Tuning a helical minibinder against a bacterial sensor histidine kinase

A methionine sits in the middle of a largely nonpolar helical stripe on the target, a sensor histidine kinase from Bacillaceae. A two-helix binder of 63 residues lies across this stripe and the neighboring helices. All structures and changes in binding described here come from computation, not measurement.

Target sequence: MGLIQLGSYKEAIEFISKEMDHAQGFIEFLMREVPDPIIAGFILGKASLASELKIKFNVDQSSSFKDVPASISRDNLITIIGNLINNAFEAVKENNEKGREVSLFLTDLGKDLIIEIEDNGKGIRDKDCCKIFEQGFSTKASSNNQGIGLSLVKNAVDSFGGTITFSTVEGEGTLFTVALPKRGKKNGHPEQH

Starting binder: NNTIITIYSLYRKLRKVLDKIEEIIESGDEDEDELEELIEEYNSLAEELKEELKKLREEFKNV

Modelled complex:
Amino acid sequence: MGLIQLGSYKEAIEFISKEMDHAQGFIEFLMREVPDPIIAGFILGKASLASELKIKFNVDQSSSFKDVPASISRDNLITIIGNLINNAFEAVKENNEKGREVSLFLTDLGKDLIIEIEDNGKGIRDKDCCKIFEQGFSTKASSNNQGIGLSLVKNAVDSFGGTITFSTVEGEGTLFTVALPKRGKKNGHPEQH
Amino acid sequence: NNTIITIYSLYRKLRKVLDKIEEIIESGDEDEDELEELIEEYNSLAEELKEELKKLREEFKNV
């Protein structure tokens, strides 16, 4: 009785300790490299969701997101990053458990904020590549929010005068790259049309 | 909004309790009452952490 319980506790505690150290290290990295608590909390929320979905979610350890101008709306950043992450999670859903991978890279080191989300999912078919940013487009029939997320991303990126590009190989995955200028022009493009 | 700080604090508290449990097990100390109290504390903190992570997941589920 006692020996089996002690052996069971030791193995369980060792497993829990390793998982806890990994999670604590990730949170420390976020707090250091993504000091905005709203953005850091959002990324942690997506990491928690990925764990629930059995997706390997990696934030590139060279990421840095400290020099984010206050003029850049945090809600729009969440819209951009979150909907690209959600799209990546959908894209890997049919992979086997060990093959579901999504990576996030964030950098503030240049004149632009750069956001990259990469997945090893199904990719985008050539016939769909010109349609993915259209409102209402979806290759999935049964999910709420189908066909809204990428059009919201495009609109948010455009509102900052940024760019979004992607590269994809059907059956191998997709990489989305967003560039957002840290500093708009002094009289940036007005919305009074 | 201090959610990430709250979660980090919970992880630190859990780690401290786990370190105490490990120390008892490694020393061969057979104080079952102390070990039971620490496990109850660990489980209580773990449930609090689970709830905070659920709040984050639900807040950002659709964005």
């Amino acid at each position: 009785m006692g020996l089996i319980q002690l052996g069971s506790y030791k193995e369980a505690i060792e497993f829990i300790s390793k998982e806890m150290d990994h999670a604590q290290g990730f949170i420390e990295f976020l707090m250091r490299e993504v000091p905005d608590p709203i953005i850091a909390g959002f990324i942690l929320g997506k990491a928690s969701l990925a764990s629930e979905l059995k997706i390997k979610f990696n934030v590139d350890q060279s990421s840095s997101f400290k020099d984010v101008p206050a003029s850049i709306s945090r809600d729009n950043l969440i819209t951009i990053i979150g909907n690209l992450i959600n799209n990546a999670f959908e894209a890997v859903k049919e992979n086997n458990e060990k093959g579901r991978e999504v990576s996030l890279f964030l950098t503030d080191l240049g004149k632009d904020l750069i956001i990259e989300i990469e997945d090893n999912g199904k990719g985008i078919r050539d016939k769909d590549c010109c349609k993915i940013f259209e409102q209402g487009f979806s290759t999935k029939a049964s999910s709420n929010n189908q066909g809204i997320g990428l059009s919201l991303v495009k609109n948010a990126v455009d509102s900052f005068g940024g760019t979004i590009t992607f590269s994809t190989v059907e059956g191998e995955g997709t990489l989305f790259t967003v560039a957002l200028p840290k500093r708009g022009k002094k009289n940036g493009h007005p919305e009074q049309h | 909004n201090n959610t990430i700080i709250t979660i980090y604090s919970l992880y630190r508290k859990l780690r401290k309790v786990l370190d105490k449990i490990e120390e008892i097990i490694e020393s061969g100390d057979e104080d079952e009452d102390e070990l039971e109290e620490l496990i109850e504390e660990y489980n209580s903190l773990a449930e609090e952490l689970k709830e905070e992570l659920k709040k984050l997941r639900e807040e950002f589920k659709n964005v």

That methionine is the target's Met20. Each variant is built on the current lead, initially the starting binder, and compared with it.

Y8R replaces Tyr8 in the binder's first helix, which touches the target's Gln24, Ile27 and Met31 and hydrogen-bonds to Glu28. It is likely a wash. Arginine loses the hydrogen bond but still reaches Ile27, Glu28 and Met31, and binder Arg12 gains a salt bridge to Glu28, perhaps compensating.

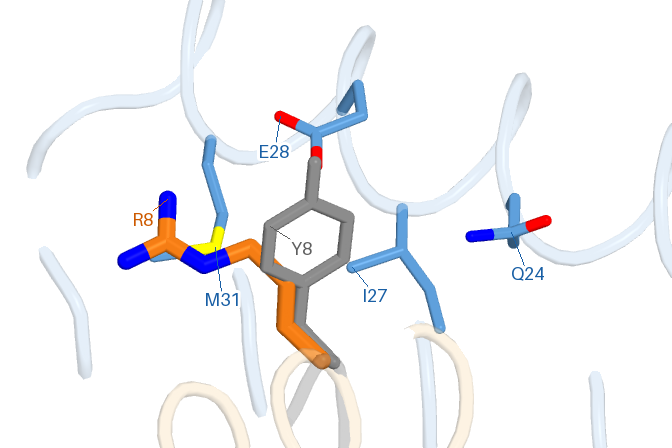
Y8R beside target Gln24, Ile27, Glu28 and Met31, with the old side chain gray, the new one orange and target residues blue. Each close-up shows one of several predicted models, with close polar atoms joined by dashes; the text goes by what most predictions agree on, which may be fewer bonds.

F60M changes Phe60 in the binder's second helix, which rests against target Gly41, Phe42 and Ile78. The variant is predicted to fall far below the current lead. Methionine touches Phe42, Gly45 and Lys46 but leaves Gly41 and Ile78. Glycine leaves the helix surface exposed, and a broad ring probably covers it better than a flexible chain.

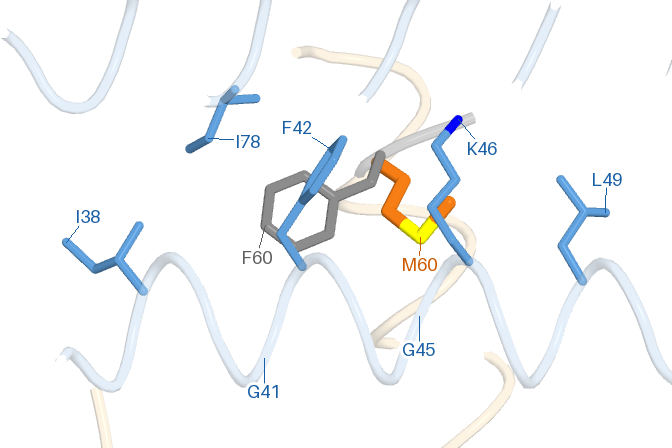
F60M among target Gly41, Phe42, Gly45, Lys46 and Ile78.

L53Y alters a second-helix leucine that only grazes target Ser48. Swapped into the current lead, it boosts predicted binding and is carried forward. Tyrosine lies against both Leu44 and Ser48, so its larger ring plausibly fills space that leucine left open.

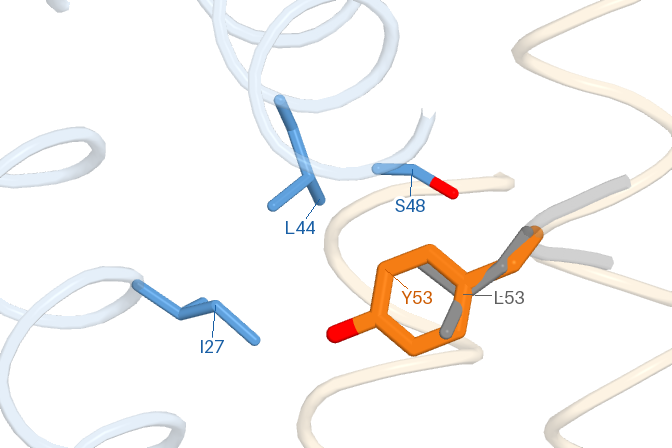
L53Y near target Leu44 and Ser48.

Y8R is tried on this new lead, where Tyr8 meets target Ile27, Glu28 and Met31. The computed verdict is unchanged binding. Arginine keeps the nonpolar contacts and forms a salt bridge with Glu28, apparently an even trade for tyrosine's hydrogen bond.

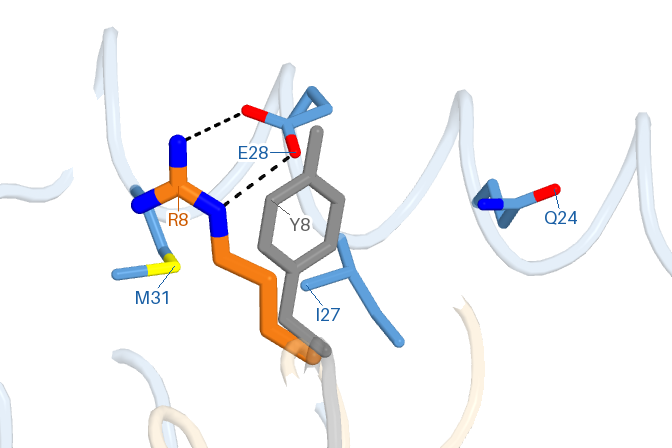
Y8R beside target Ile27, Glu28 and Met31.

Y42I replaces a second-helix tyrosine that contacts target Ile16. This variant is expected to lose affinity. Isoleucine gives up Ile16 and merely brushes Ile13, suggesting that a short, branched side chain cannot span the gap.

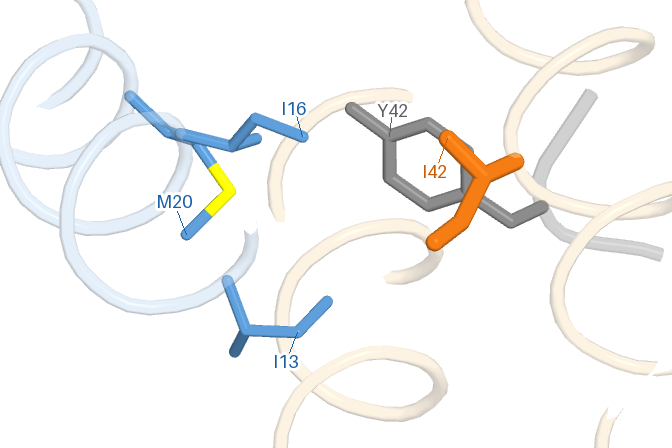
Y42I facing target Ile13, Ile16 and Met20.

I5F enlarges a first-helix isoleucine with no lasting target contact. The modelled effect on binding is neutral. Phenylalanine reaches target Met31 and Pro37, but binder Arg15 and Leu18 lose contacts farther along the helix, which may cancel any gain.

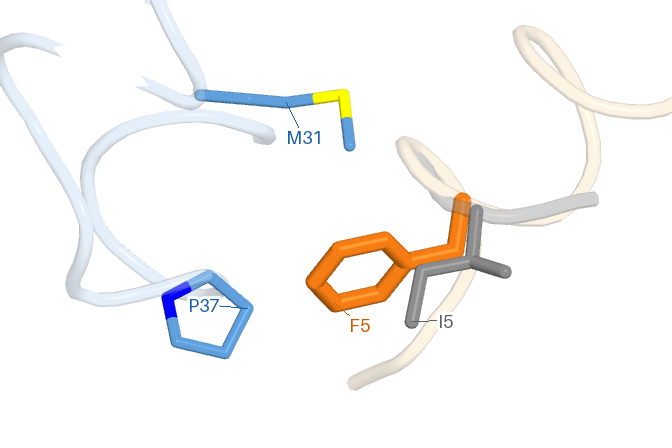
I5F near target Met31 and Pro37.

L14Y changes a first-helix leucine that leans on target Met20. It is likely a major setback. Tyrosine still touches Met20, but the binder shifts: its Ile4 leaves target Ile27 and Met31, and its Tyr8 loses the hydrogen bond to Glu28. The rigid ring seems too bulky for this spot.

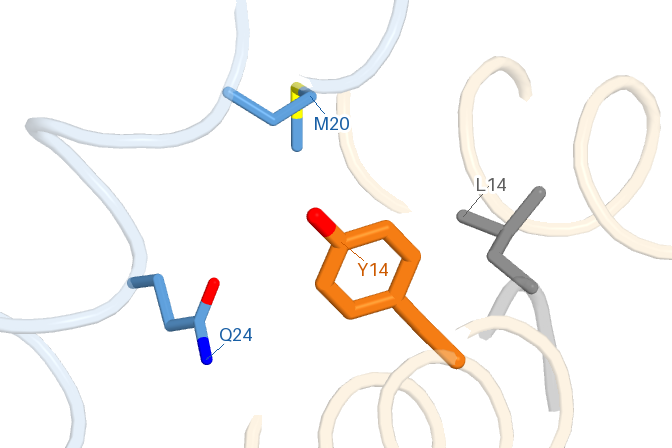
L14Y beside target Met20 and Gln24.

L14M puts methionine in place of the same leucine against target Met20. In the predictions it matches the current lead. The Met20 contact survives, presumably because a slender, flexible chain can settle into leucine's space.

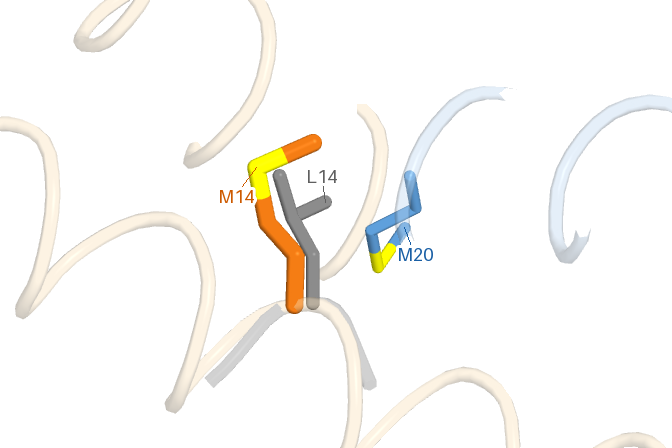
L14M against target Met20.

I4Q replaces the binder's Ile4, which nestles among target Ile27, Leu30, Met31, Ala40 and Leu44 at the start of the first helix. The substitution severely impairs modelled binding. Glutamine abandons that cluster, touching Pro37 and hydrogen-bonding to the backbone of Gly41. A polar amide is probably poor payment for the hydrophobic burial lost.

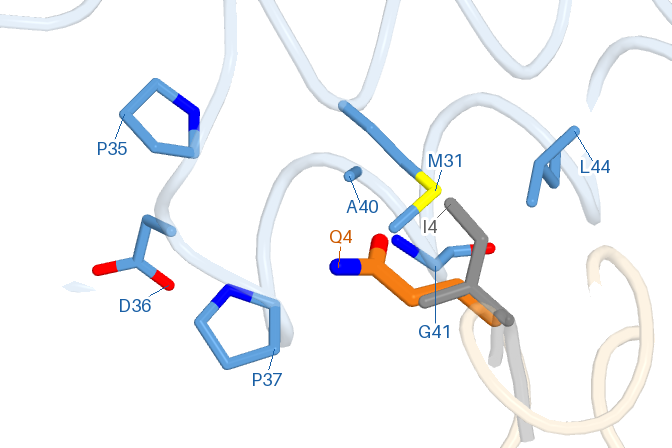
I4Q among target Met31, Pro37, Ala40, Gly41 and Leu44.

Y11L shrinks a first-helix tyrosine spanning target Met20, Ala23, Gln24 and Ile27. The predicted verdict is no appreciable change. Leucine retains only Ala23, and the contacts do not explain why so much can be given up so cheaply.

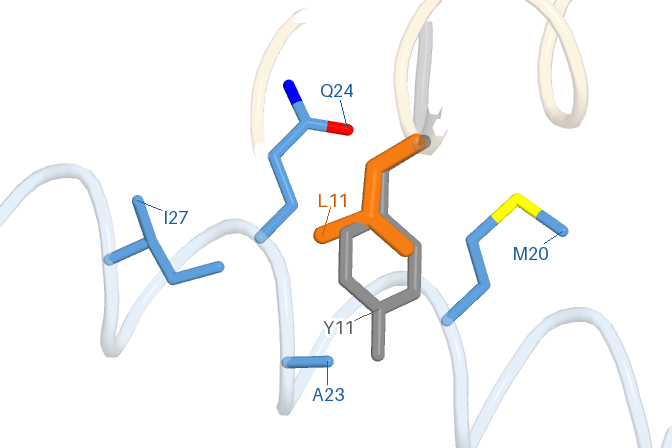
Y11L facing target Met20, Ala23, Gln24 and Ile27.

E22K reverses the charge of a first-helix glutamate that touches target Ile13. The variant is expected to keep the affinity of the current lead. Lysine exchanges Ile13 for a salt bridge with target Glu14, a pairing that may be too exposed to water to add much.

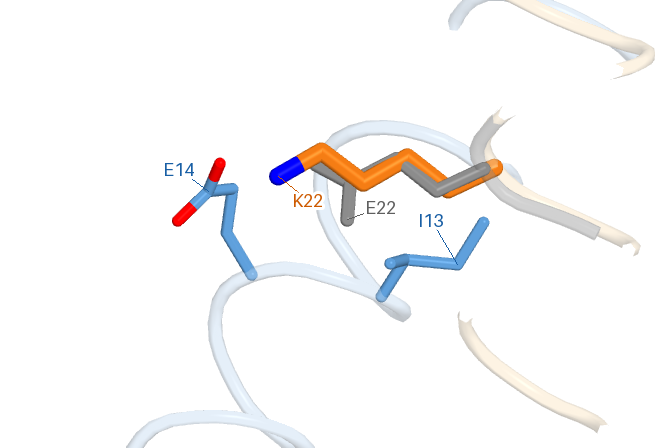
E22K near target Ile13 and Glu14.

E32K reverses a charge in the binder's second helix, where Glu32 has no persistent target contact. Its computed effect is neutral. Lysine finds no partner either, consistent with a position outside the interface.

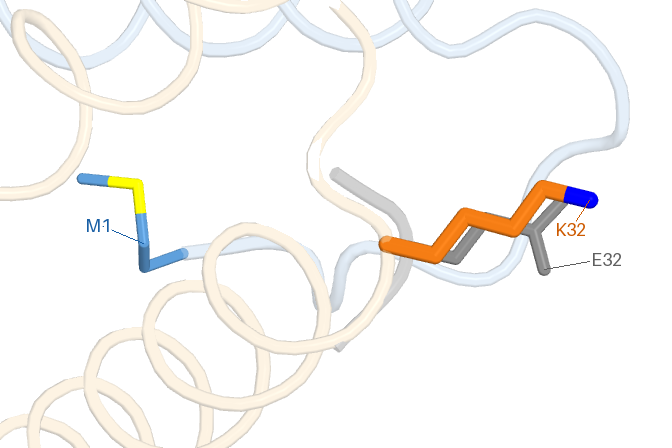
E32K with target Met1.

Y42F removes the hydroxyl from the binder tyrosine that meets target Ile16. It is likely to make little difference. Phenylalanine contacts Met20 instead. Set beside Y42I, this suggests that the ring's size and reach matter more than the hydroxyl.

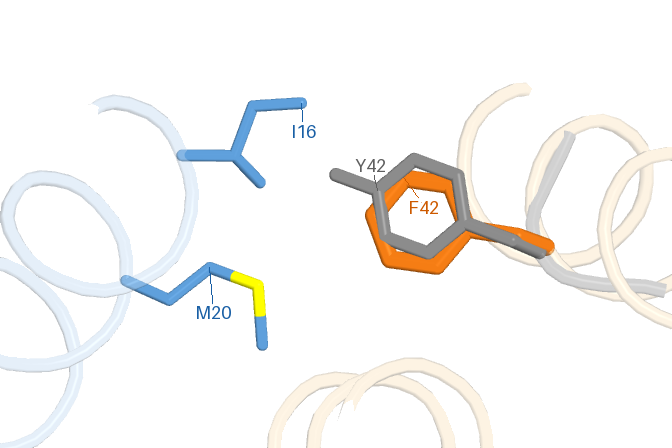
Y42F beside target Ile16 and Met20.

E22D shortens the binder glutamate next to target Ile13. It stands level with the current lead in predicted binding. Aspartate keeps the Ile13 contact, and with lysine also tolerated, the position appears undemanding about length and charge.

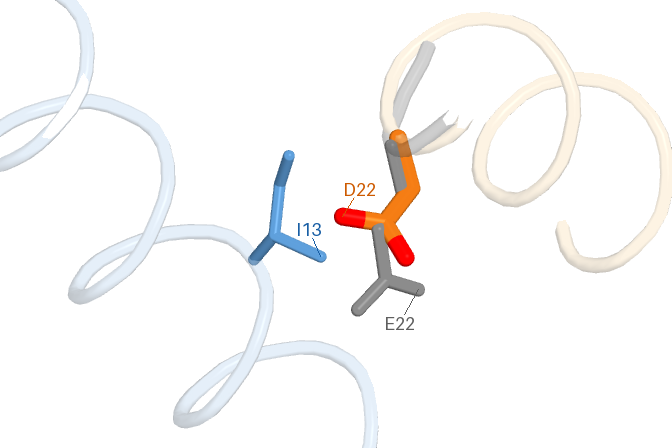
E22D beside target Ile13.

R12Q removes the charge from a first-helix arginine that skims target Gln24. Introduced into the current lead, it strengthens predicted binding, and the variant becomes the new lead. Glutamine makes the same marginal contact, while binder Arg15 loses some packing against target Ser17. The contacts do not account for the gain.

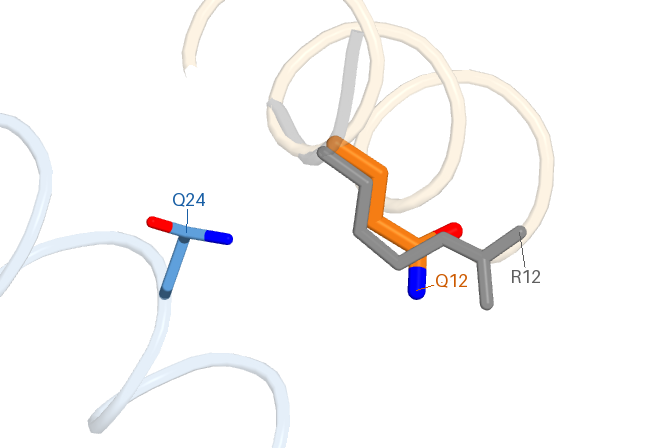
R12Q near target Gln24.

E32Y places a ring at binder Glu32, which makes no regular contact with the target. The modelled verdict is unchanged binding. Tyrosine reaches Met1 in the target's terminal loop, which may be too mobile to offer a firm hold.

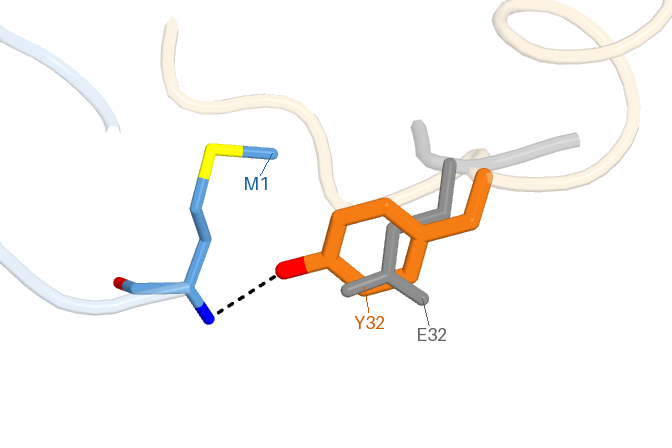
E32Y near target Met1.

Y8R is now tested alongside L53Y and R12Q, with Tyr8 still touching target Ile27 and Met31 and hydrogen-bonding to Glu28. The variant is predicted to retain the lead's affinity. Arginine again forms a salt bridge to Glu28, while its long stem seems to stand in for the ring against Ile27 and Met31.

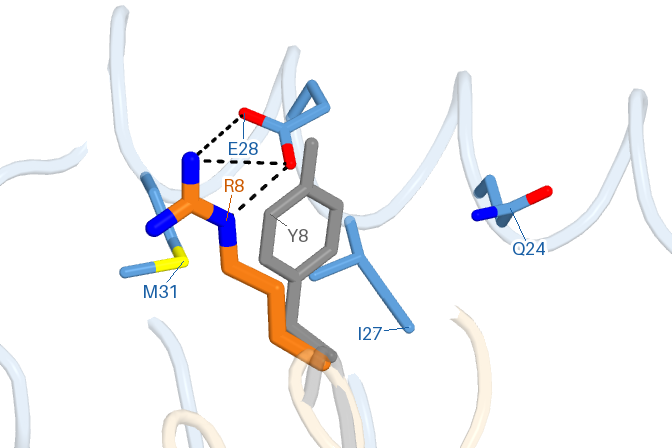
Y8R beside target Ile27, Glu28 and Met31.

I5F is also revisited, replacing an isoleucine that has no stable target partner. The expected effect on binding is neutral. Phenylalanine again meets target Met31 and Pro37, while binder Phe60 loses touch with Gly41. Extra contact at this edge seems to bring no net benefit.

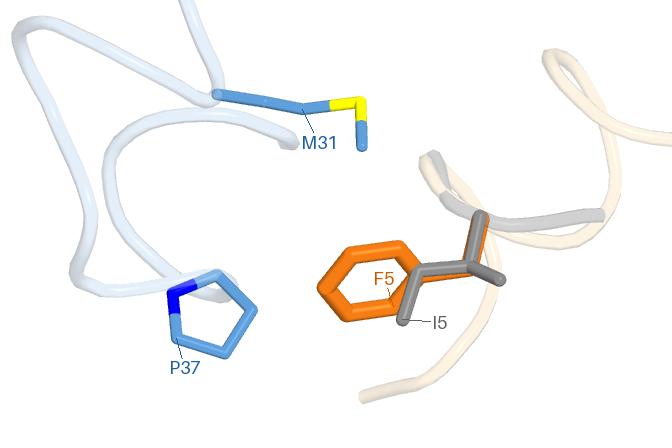
I5F near target Met31 and Pro37.

The best design overall carries R12Q/L53Y and is predicted to bind better than the starting binder, with a confidently modelled interface.

Final binder: NNTIITIYSLYQKLRKVLDKIEEIIESGDEDEDELEELIEEYNSLAEELKEEYKKLREEFKNV

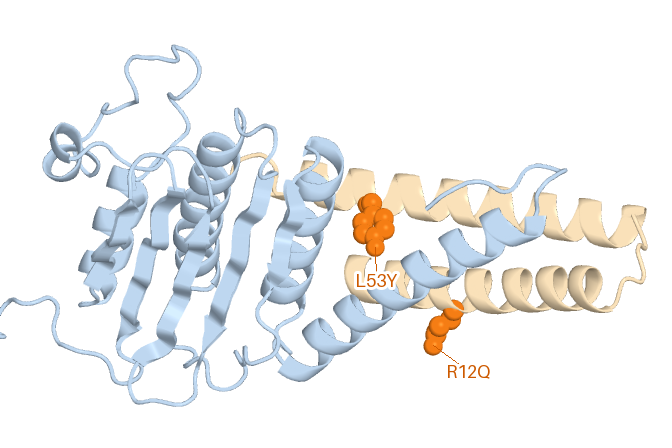
The final complex, with the target pale blue, the binder pale orange and the side chains that differ from the start as orange spheres.

The predictions favor a binder anchored by well-fitted nonpolar side chains. They call for a hydrophobic residue such as isoleucine at binder position 4, among target Ile27, Leu30, Met31, Ala40 and Leu44, and for leucine or methionine at 14, against Met20. On the second helix they prefer phenylalanine at 60 over target Gly41 and Phe42, tyrosine at 53 against Leu44 and Ser48, and an aromatic ring at 42 near Ile16 and Met20. Glutamine is favored over arginine at 12, for reasons that remain unclear.

Binder position 8 accepts tyrosine or arginine facing target Glu28, and 11 accepts tyrosine or leucine. New contacts from 5, 22 and 32 bring no predicted gain. The changes to avoid, by these computations, are a polar residue like glutamine at 4, a bulky ring at 14, and replacement of the rings at 42 and 60 with smaller nonaromatic side chains.